A phenylalanine on a loop marked one end of the binding site on the target, an XkdN-like protein from Bacillota. From there the site ran across a helical face to a pair of strands. The starting design, an 83-residue minibinder, laid its first helix along this surface, with two more helices touching the margins.

Target sequence: MSKLMTFLMENPAASIETEELIISSRLKDEKGNLLKAKIKPMTSKEYNRYQKDSTKIGKKGSVSFDSNEYQMNVIINHTVDPDFRDATTISQAGVVTPEQLVNKLLLPGEVNELAKGIQQISGFDDSIDELRDQAKKS

Starting binder: SEEEEEEEEEEEEALSLVAKSLALLFATQLFASSYKDEEKKKEFVEKFRKKLEELAKMIGEKNKKVAKNLEKQIEKELEEILQ

Here is the predicted structure of the unmutated complex.
Amino acid sequence: MSKLMTFLMENPAASIETEELIISSRLKDEKGNLLKAKIKPMTSKEYNRYQKDSTKIGKKGSVSFDSNEYQMNVIINHTVDPDFRDATTISQAGVVTPEQLVNKLLLPGEVNELAKGIQQISGFDDSIDELRDQAKKS
Amino acid sequence: SEEEEEEEEEEEEALSLVAKSLALLFATQLFASSYKDEEKKKEFVEKFRKKLEELAKMIGEKNKKVAKNLEKQIEKELEEILQ
């Protein structure tokens, strides 16, 4: 019956742990092979928490969003490799926070690619749906 | 005190919807930058415009000022993406 049901029984969302991601062409080994980051999805609870933490509503109903804070929460908590929270790495890099480590190690475009990848595997992005003839998300 | 609790719940629900809307708007900007085809970029942006407008409507049922300010920001930022 269905190839879809078979796929879901073999690949439930709860079994998604980590995925590999190429974030730029400059990250290469000695043979020129691209090095990959490892990332993991957000839960709905984490996604909602990051959204709320970065949102402010002012007295007159003004709204503001700290996109850097949001993006850093996504990257720092959902990148498995590199481990931006590793105390030894932070100390060896001469910085004091995971955000400082991210900013020291990565170019802005690499930060953007990492954040996009994490959001994609969390079920966020319509560009996967384009491979499947624009299936709508609701 | 019961009236105060109801107001806090409504404000928290509105904050949650605003937070979702602004995060979605940011993600729209982030992913739109990956499109090379302007027609596909437009289609992508318009799908998310519809979703953002639905969220703004829900917010407007609880706080019209916040919804109005959100709608202005949505329009401004989506226009900037398409320029």
């Amino acid at each position: 019956m269905s190839k879809l049901m078979t796929f879901l029984m073999e690949n439930p969302a709860a079994s998604i742990e980590t995925e590999e991601l190429i974030i730029s062409s400059r990250l290469k080994d000695e043979k020129g092979n691209l090095l990959k980051a490892k990332i993991k999805p957000m839960t709905s609870k984490e996604y909602n928490r990051y959204q709320k933490d970065s949102t402010k509503i002012g007295k007159k109903g003004s709204v503001s969003f700290d996109s850097n804070e949001y993006q850093m929460n996504v990257i720092i908590n959902h990148t498995v490799d590199p481990d931006f929270r590793d105390a030894t790495t932070i100390s060896q890099a001469g910085v004091v926070t995971p955000e400082q480590l991210v900013n020291k190690l990565l170019l802005p475009g690499e930060v953007n690619e990492l954040a996009k990848g994490i959001q994609q595997i969390s079920g966020f992005d319509d560009s996967i749906d384009e491979l499947r003839d624009q299936a709508k998300k609701s | 005190s019961e009236e105060e609790e109801e107001e806090e719940e409504e404000e928290e629900e509105a904050l949650s919807l605003v937070a979702k809307s602004l995060a979605l708007l940011f993600a729209t900007q982030l992913f739109a930058s990956s499109y090379k085809d302007e027609e596909k970029k437009k289609e992508f942006v318009e799908k998310f415009r519809k979703k953002l407008e639905e969220l703004a409507k829900m917010i407007g049922e609880k706080n019209k000022k916040v919804a109005k300010n959100l709608e202005k920001q949505i329009e401004k930022e989506l226009e900037e993406i398409l320029q």

All structures and binding effects here were predicted by computation, not measured. Each mutant was made from the incumbent, the best design so far, and compared with it. Mutated residues are always the binder's, and their contact partners the target's.

## Mutant 1

L22Y and A27S changed the first helix, where Leu22 lay against Val63 and Phe65, and Ala27 against Phe124. F48L altered a second-helix contact with Asp126. Predicted binding suffered.

Tyr22 hydrogen-bonded to the backbone of Val63 and Ser64, and Ser27 to Gln119, but Leu48 lost Asp126 and the binder's Ala23 left the target's Phe65. Perhaps the new bonds did not repay the disturbed packing.

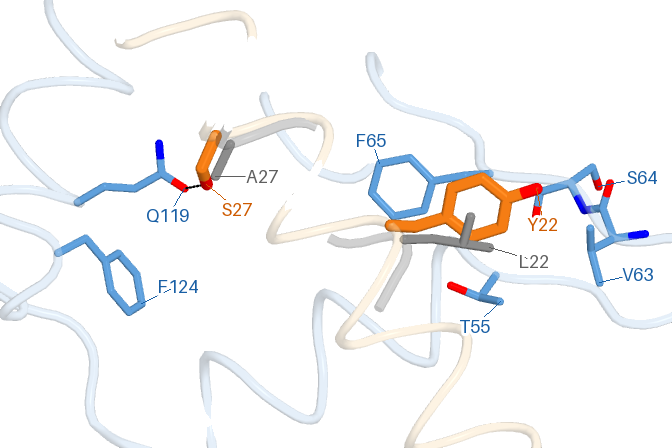
L22Y and A27S near the target's Val63, Phe65, Gln119 and Phe124, with old side chains gray, new ones orange and target residues blue. Dashes in these pictures mark polar contacts in a single prediction; a bond that most other predictions lack is treated as absent in the text.

## Mutant 2

A23L enlarged an alanine facing Gln51, Phe65 and Tyr70. L24A and V66A trimmed contacts with Phe124 and with Ile57 and Gly61, respectively. F31Y added a hydroxyl to a ring set among Lys116, Gln119, Gln120 and Phe124. The result was a large predicted regression.

No reliable complex emerged. Crowding at position 23 and lost packing elsewhere were both plausible causes.

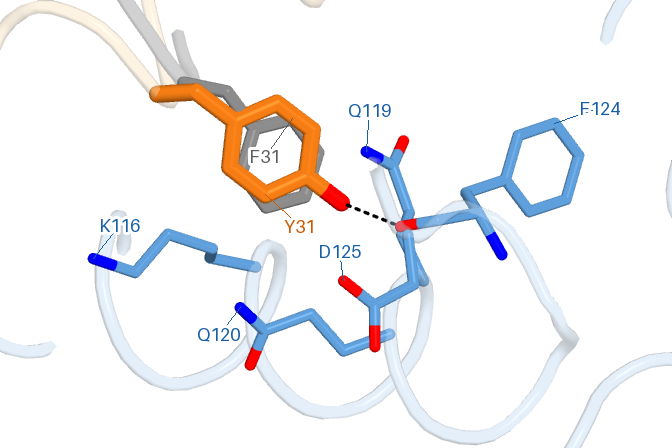
F31Y beside the target's Lys116, Gln119, Gln120 and Phe124.

## Mutant 3

L22E put a charge against Val63 and Phe65, F44A removed a ring resting on Asp126, and K47R replaced a lysine that grazed the same aspartate. Computed binding was far lower.

The binder found no convincing placement. Burying a carboxylate against nonpolar side chains is costly, making Glu22 a reasonable suspect.

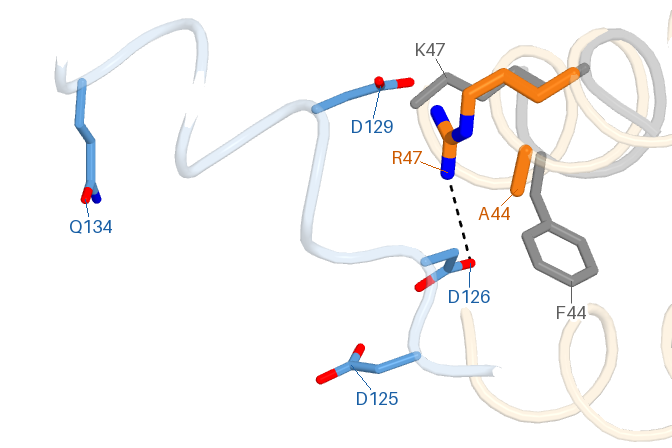
K47R and F44A near the target's Asp126 and Asp129.

## Mutant 4

E12A, K20I and K47L replaced charged residues that only brushed Lys52, Gln51 and Asp126, respectively, while E43N changed one with no lasting contact. With these in place, the binder was predicted to underperform the incumbent.

Ile20 still skimmed Gln51, the other three made no persistent contact, and the binder's Ala23 lost Tyr70. These small shifts did not clearly explain the decline.

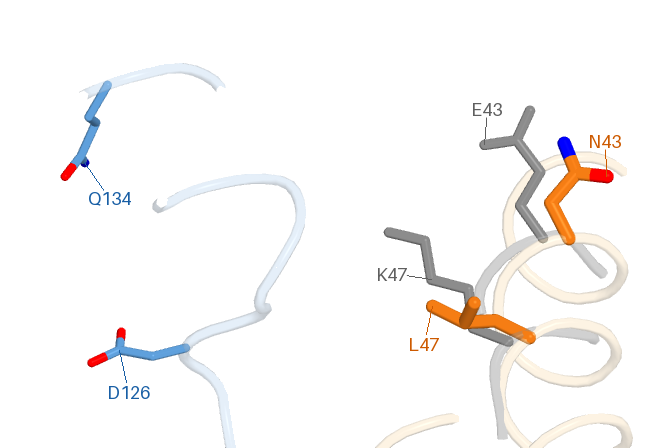
K47L and E43N near the target's Asp126 and Gln134.

## Mutant 5

F26M replaced the ring lying on Phe65, Ser67, Tyr70 and Gln71. A27T and F31R changed two neighbors of Phe124. Modelled binding suffered badly.

The docking became uncertain, possibly because two broad, rigid rings had given way to flexible chains, one of them charged and close to Lys116.

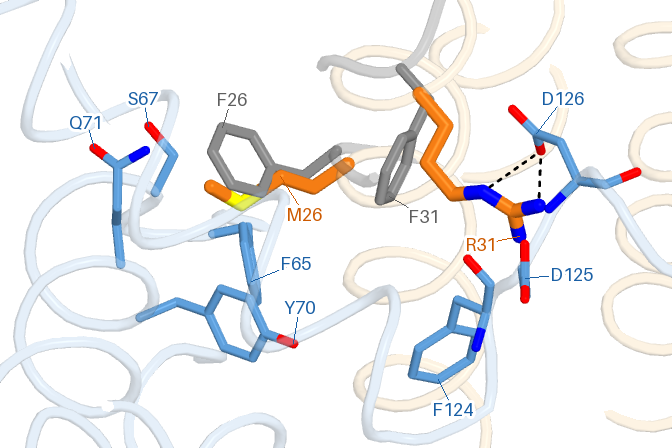
F26M and F31R with the target's Phe65, Tyr70 and Phe124.

## Mutant 6

A19T and A23Q enlarged alanines that faced Gln51, Lys52 and Thr55, and Gln51, Phe65 and Tyr70, respectively. F44N altered the contact with Asp126, and V66Q that with Ile57 and Gly61. The prediction was a steep regression from the incumbent.

No trustworthy pose remained. All four mutations put polar groups into packed positions, and the larger residues at 19 and 23 may also have pushed the helix away.

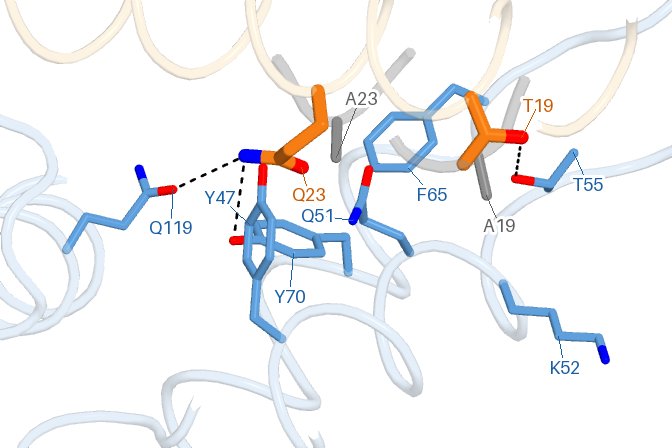
A23Q and A19T facing the target's Gln51, Thr55, Phe65 and Tyr70.

## Mutant 7

F26Y extended the ring beside Phe65 and Tyr70, L30Y enlarged a leucine against Asn112, Ala115 and Lys116, and K65R replaced a lysine just reaching Lys60 and Gly61. Expected binding was much lower.

The complex could not be modelled confidently. Two tyrosines one turn apart may have been too bulky for this face.

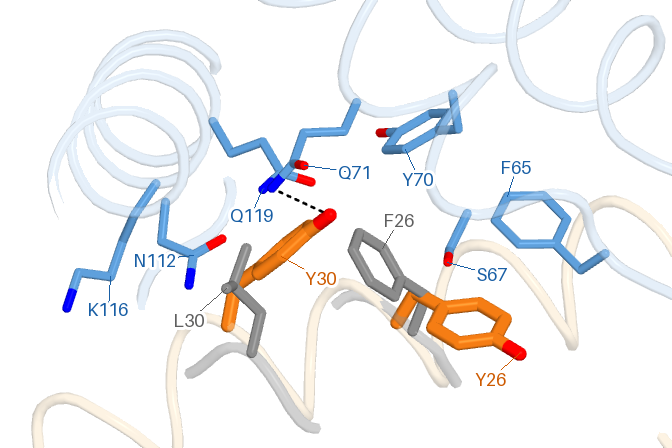
L30Y and F26Y near the target's Phe65, Tyr70, Asn112 and Lys116.

## Mutant 8

L24G and F31Y changed two residues touching Phe124, and K47R lengthened the lysine at the edge of Asp126. The computed complex fell far short of the incumbent.

Tyr31 hydrogen-bonded to the Phe124 backbone and Arg47 formed a salt bridge with Asp129, yet Tyr31 lost Gln119, and positions 24 and 27 lost Phe124. Leu24 may have supported the helix as well as the interface, and new polar bonds were no guarantee of improvement.

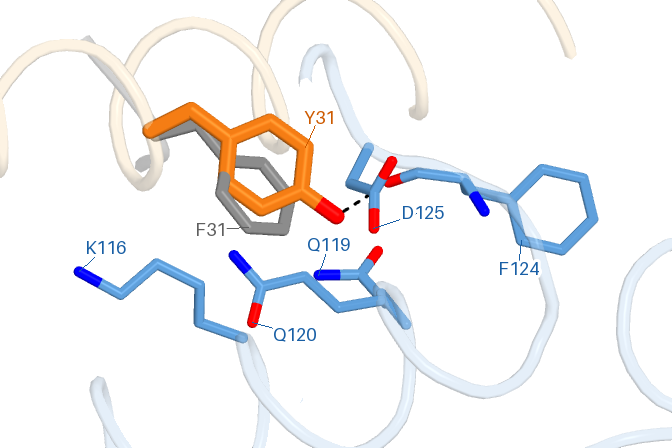
F31Y with the target's Lys116, Gln120, Phe124 and Asp125.

## Mutant 9

L22Y and L30H replaced the leucines on Val63 and Phe65 and on Asn112, Ala115 and Lys116. S33Y and K51L changed residues marginally touching Lys116 and Asp126, respectively. Predicted binding suffered severely.

No dependable pose was found. Tyr22 had docked in mutant 1, so suspicion fell on its companions, or on the combination.

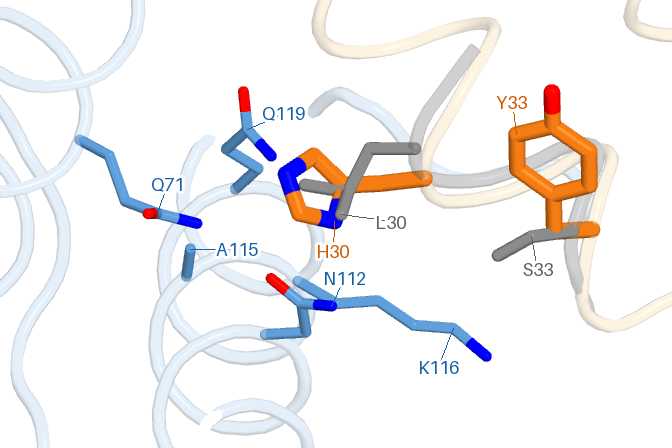
L30H and S33Y near the target's Asn112, Ala115 and Lys116.

## Mutant 10

L15I reshaped the contact with Thr55 and Ile57, V18D put an acid against Ile57 and Val63, and F44Y modified the ring on Asp126. This was a major regression in the prediction.

The binder's position became unclear. Asp18 seemed the likeliest cause, since aspartate favors neither helices nor nonpolar surroundings.

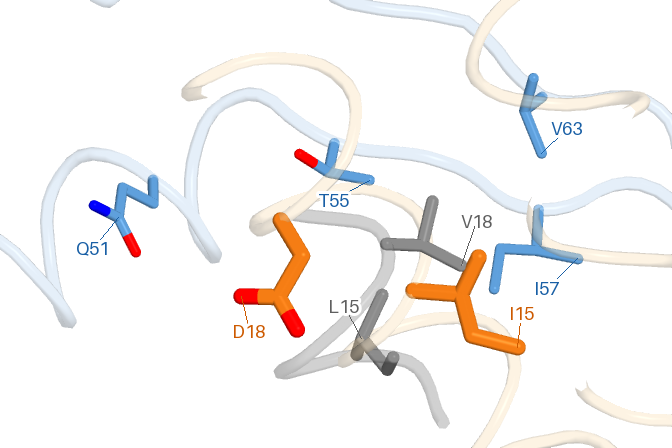
V18D and L15I, laid onto the earlier design's pose, with the target's Thr55, Ile57 and Val63.

## Mutant 11

A23V added two methyl groups facing Gln51, Phe65 and Tyr70. K20Q and K51F replaced lysines in glancing contact with Gln51 and Asp126, respectively. Modelled binding was sharply lower.

Val23 kept alanine's partners and reached the target's Tyr47, while Gln20 stayed marginal and Phe51 made no stable contact. However, the binder's Ser16 and Ala19 lost Lys52, and its Leu30 lost Lys116. Losses on both sides suggested that valine had levered the helix outward.

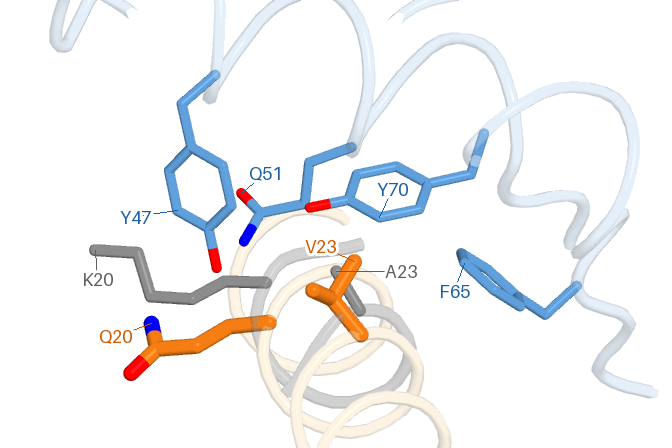
A23V and K20Q facing the target's Tyr47, Gln51, Phe65 and Tyr70.

## Mutant 12

A23I placed a larger branched residue toward Gln51, Phe65 and Tyr70. F48Y and K51S changed neighbors of Asp126, and K65Y the light contact with Lys60 and Gly61. The binder was predicted to underperform the incumbent by a wide margin.

It had no credible docking. Every enlargement at position 23 had accompanied a large loss, pointing to limited room, although none was tested alone.

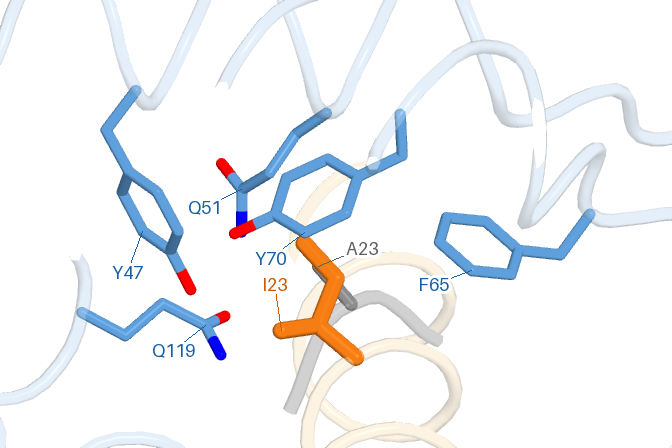
A23I among the target's Tyr47, Gln51, Phe65 and Tyr70.

## Mutant 13

V18M changed the contact with Ile57 and Val63. L30G and F31M replaced the pair covering the target's helix around Lys116, and K47P the lysine grazing Asp126. Computed binding suffered heavily.

The pose was unresolved. Gly30 removed a packing side chain entirely, and Pro47 probably disrupted the second helix.

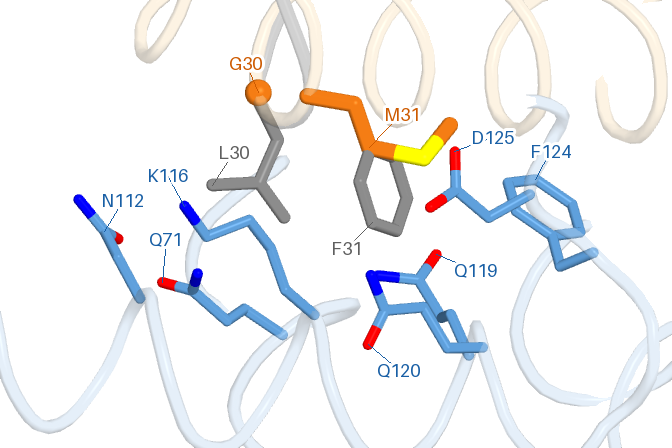
F31M and L30G, laid onto the earlier design's pose, near the target's Asn112, Lys116 and Phe124.

## Mutant 14

A23G removed the methyl facing Gln51, Phe65 and Tyr70, A27S added a hydroxyl beside Phe124, and K65E reversed the charge near Lys60 and Gly61. This was a predicted improvement, and all three mutations passed into the new incumbent.

Gly23 made only faint contact. Ser27 hydrogen-bonded to Gln119 while keeping Phe124, and Glu65 settled against Lys60 and Gly61. The binder's Asn69 gained a bond to the Lys60 backbone, though its Ser16 lost one to Lys52. Glycine may have eased a tight fit, and glutamate relieved repulsion from Lys60. Ser27 had also appeared in mutant 1, so it did not ensure a gain.

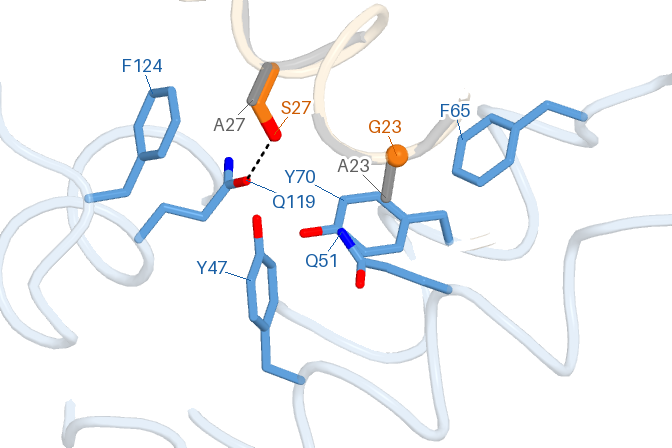
A27S and A23G with the target's Gln51, Phe65, Gln119 and Phe124.

## Mutant 15

E12K reversed a charge near Lys52, and E65R another against Lys60 and Gly61. L24E put an acid on Phe124, and S27A removed the hydroxyl bonded to Gln119. Expected binding was far lower, and the incumbent stood.

No confident model resulted. Positive charges now faced two target lysines and a carboxylate faced an aromatic ring, any of which could have contributed.

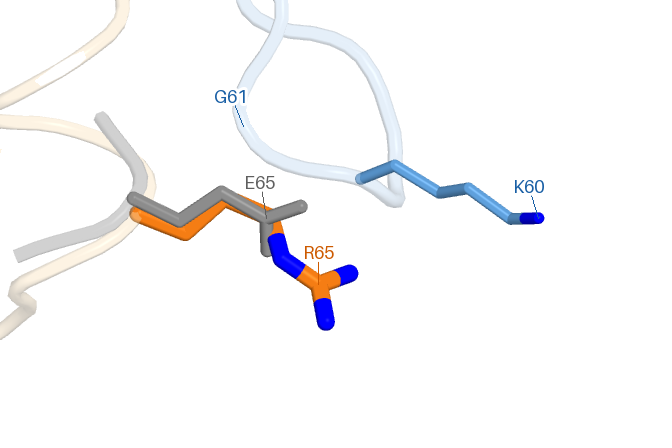
E65R beside the target's Lys60 and Gly61.

## Mutant 16

F26H put a smaller, polar ring against Phe65, Ser67, Tyr70 and Gln71. A14L, I59A and E77G changed residues with no regular target contact. The binder was predicted to outperform the incumbent, and all four mutations were kept.

His26 retained phenylalanine's partners and hydrogen-bonded to Ser67, while Leu14 reached Ile57. Ala59 and Gly77 stayed clear of the target. The binder's Ser16 regained Lys52 and its Gln73 bonded to the Val63 backbone, although positions 24 and 27 left Phe124. Histidine plausibly suited this half-aromatic, half-polar patch, but its share of the gain was not isolated.

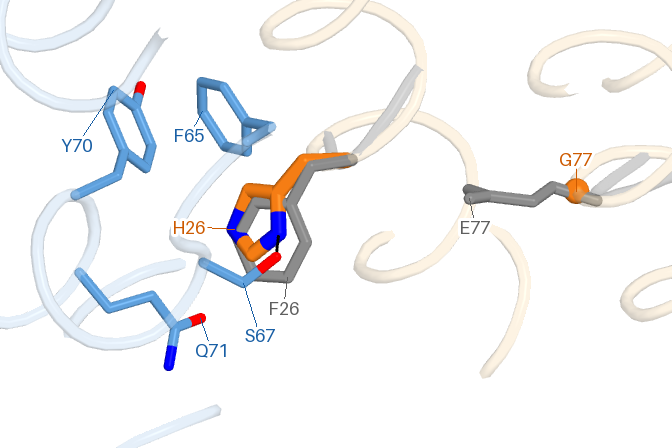
F26H and E77G, shown with the target's Phe65, Ser67, Tyr70 and Gln71.

## What the target wants

Mutant 16 was the best design overall, predicted to bind better than the start through a confidently modelled interface. It carried A14L, A23G, F26H, A27S, I59A, K65E and E77G.

Final binder: SEEEEEEEEEEEELLSLVAKSLGLLHSTQLFASSYKDEEKKKEFVEKFRKKLEELAKMAGEKNKEVAKNLEKQIEKGLEEILQ

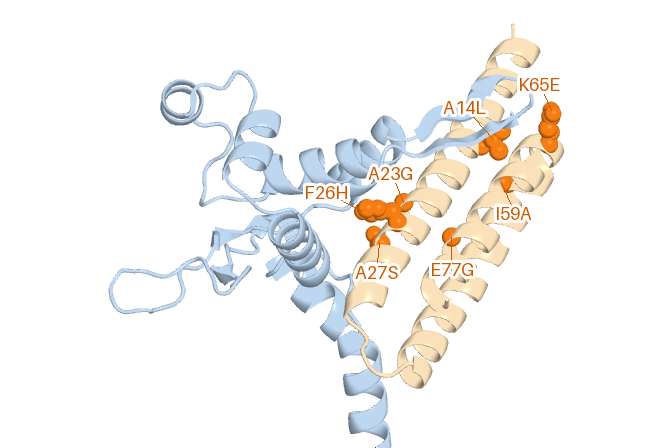
The final complex, with the target pale blue, the binder pale orange and side chains that differ from the start as orange spheres.

Since mutations always came in groups, individual preferences remained inferences. The predictions favored a first helix with aliphatic residues at 14, 15, 18 and 22, covering the target's strands around Ile57, Val63 and Phe65. They favored small residues at binder positions 19 and 23, a compact ring such as histidine at 26 beside the target's Ser67 and Tyr70, and serine at 27 for Gln119. The binder's Leu30 and Phe31 covered the surface from Asn112 to Phe124.

At the margins, the favored binder had acids at 12 and 65 facing the target's Lys52 and Lys60, a lysine at 47 for Asp129, and phenylalanine at 44 on Asp126. Its Asn69 and Gln73 bonded to the target's strand backbone. The predictions argued against bulk at 23, acids at 18, 22 or 24, replacing Leu30 or Phe31, and trading close packing for extra polar bonds.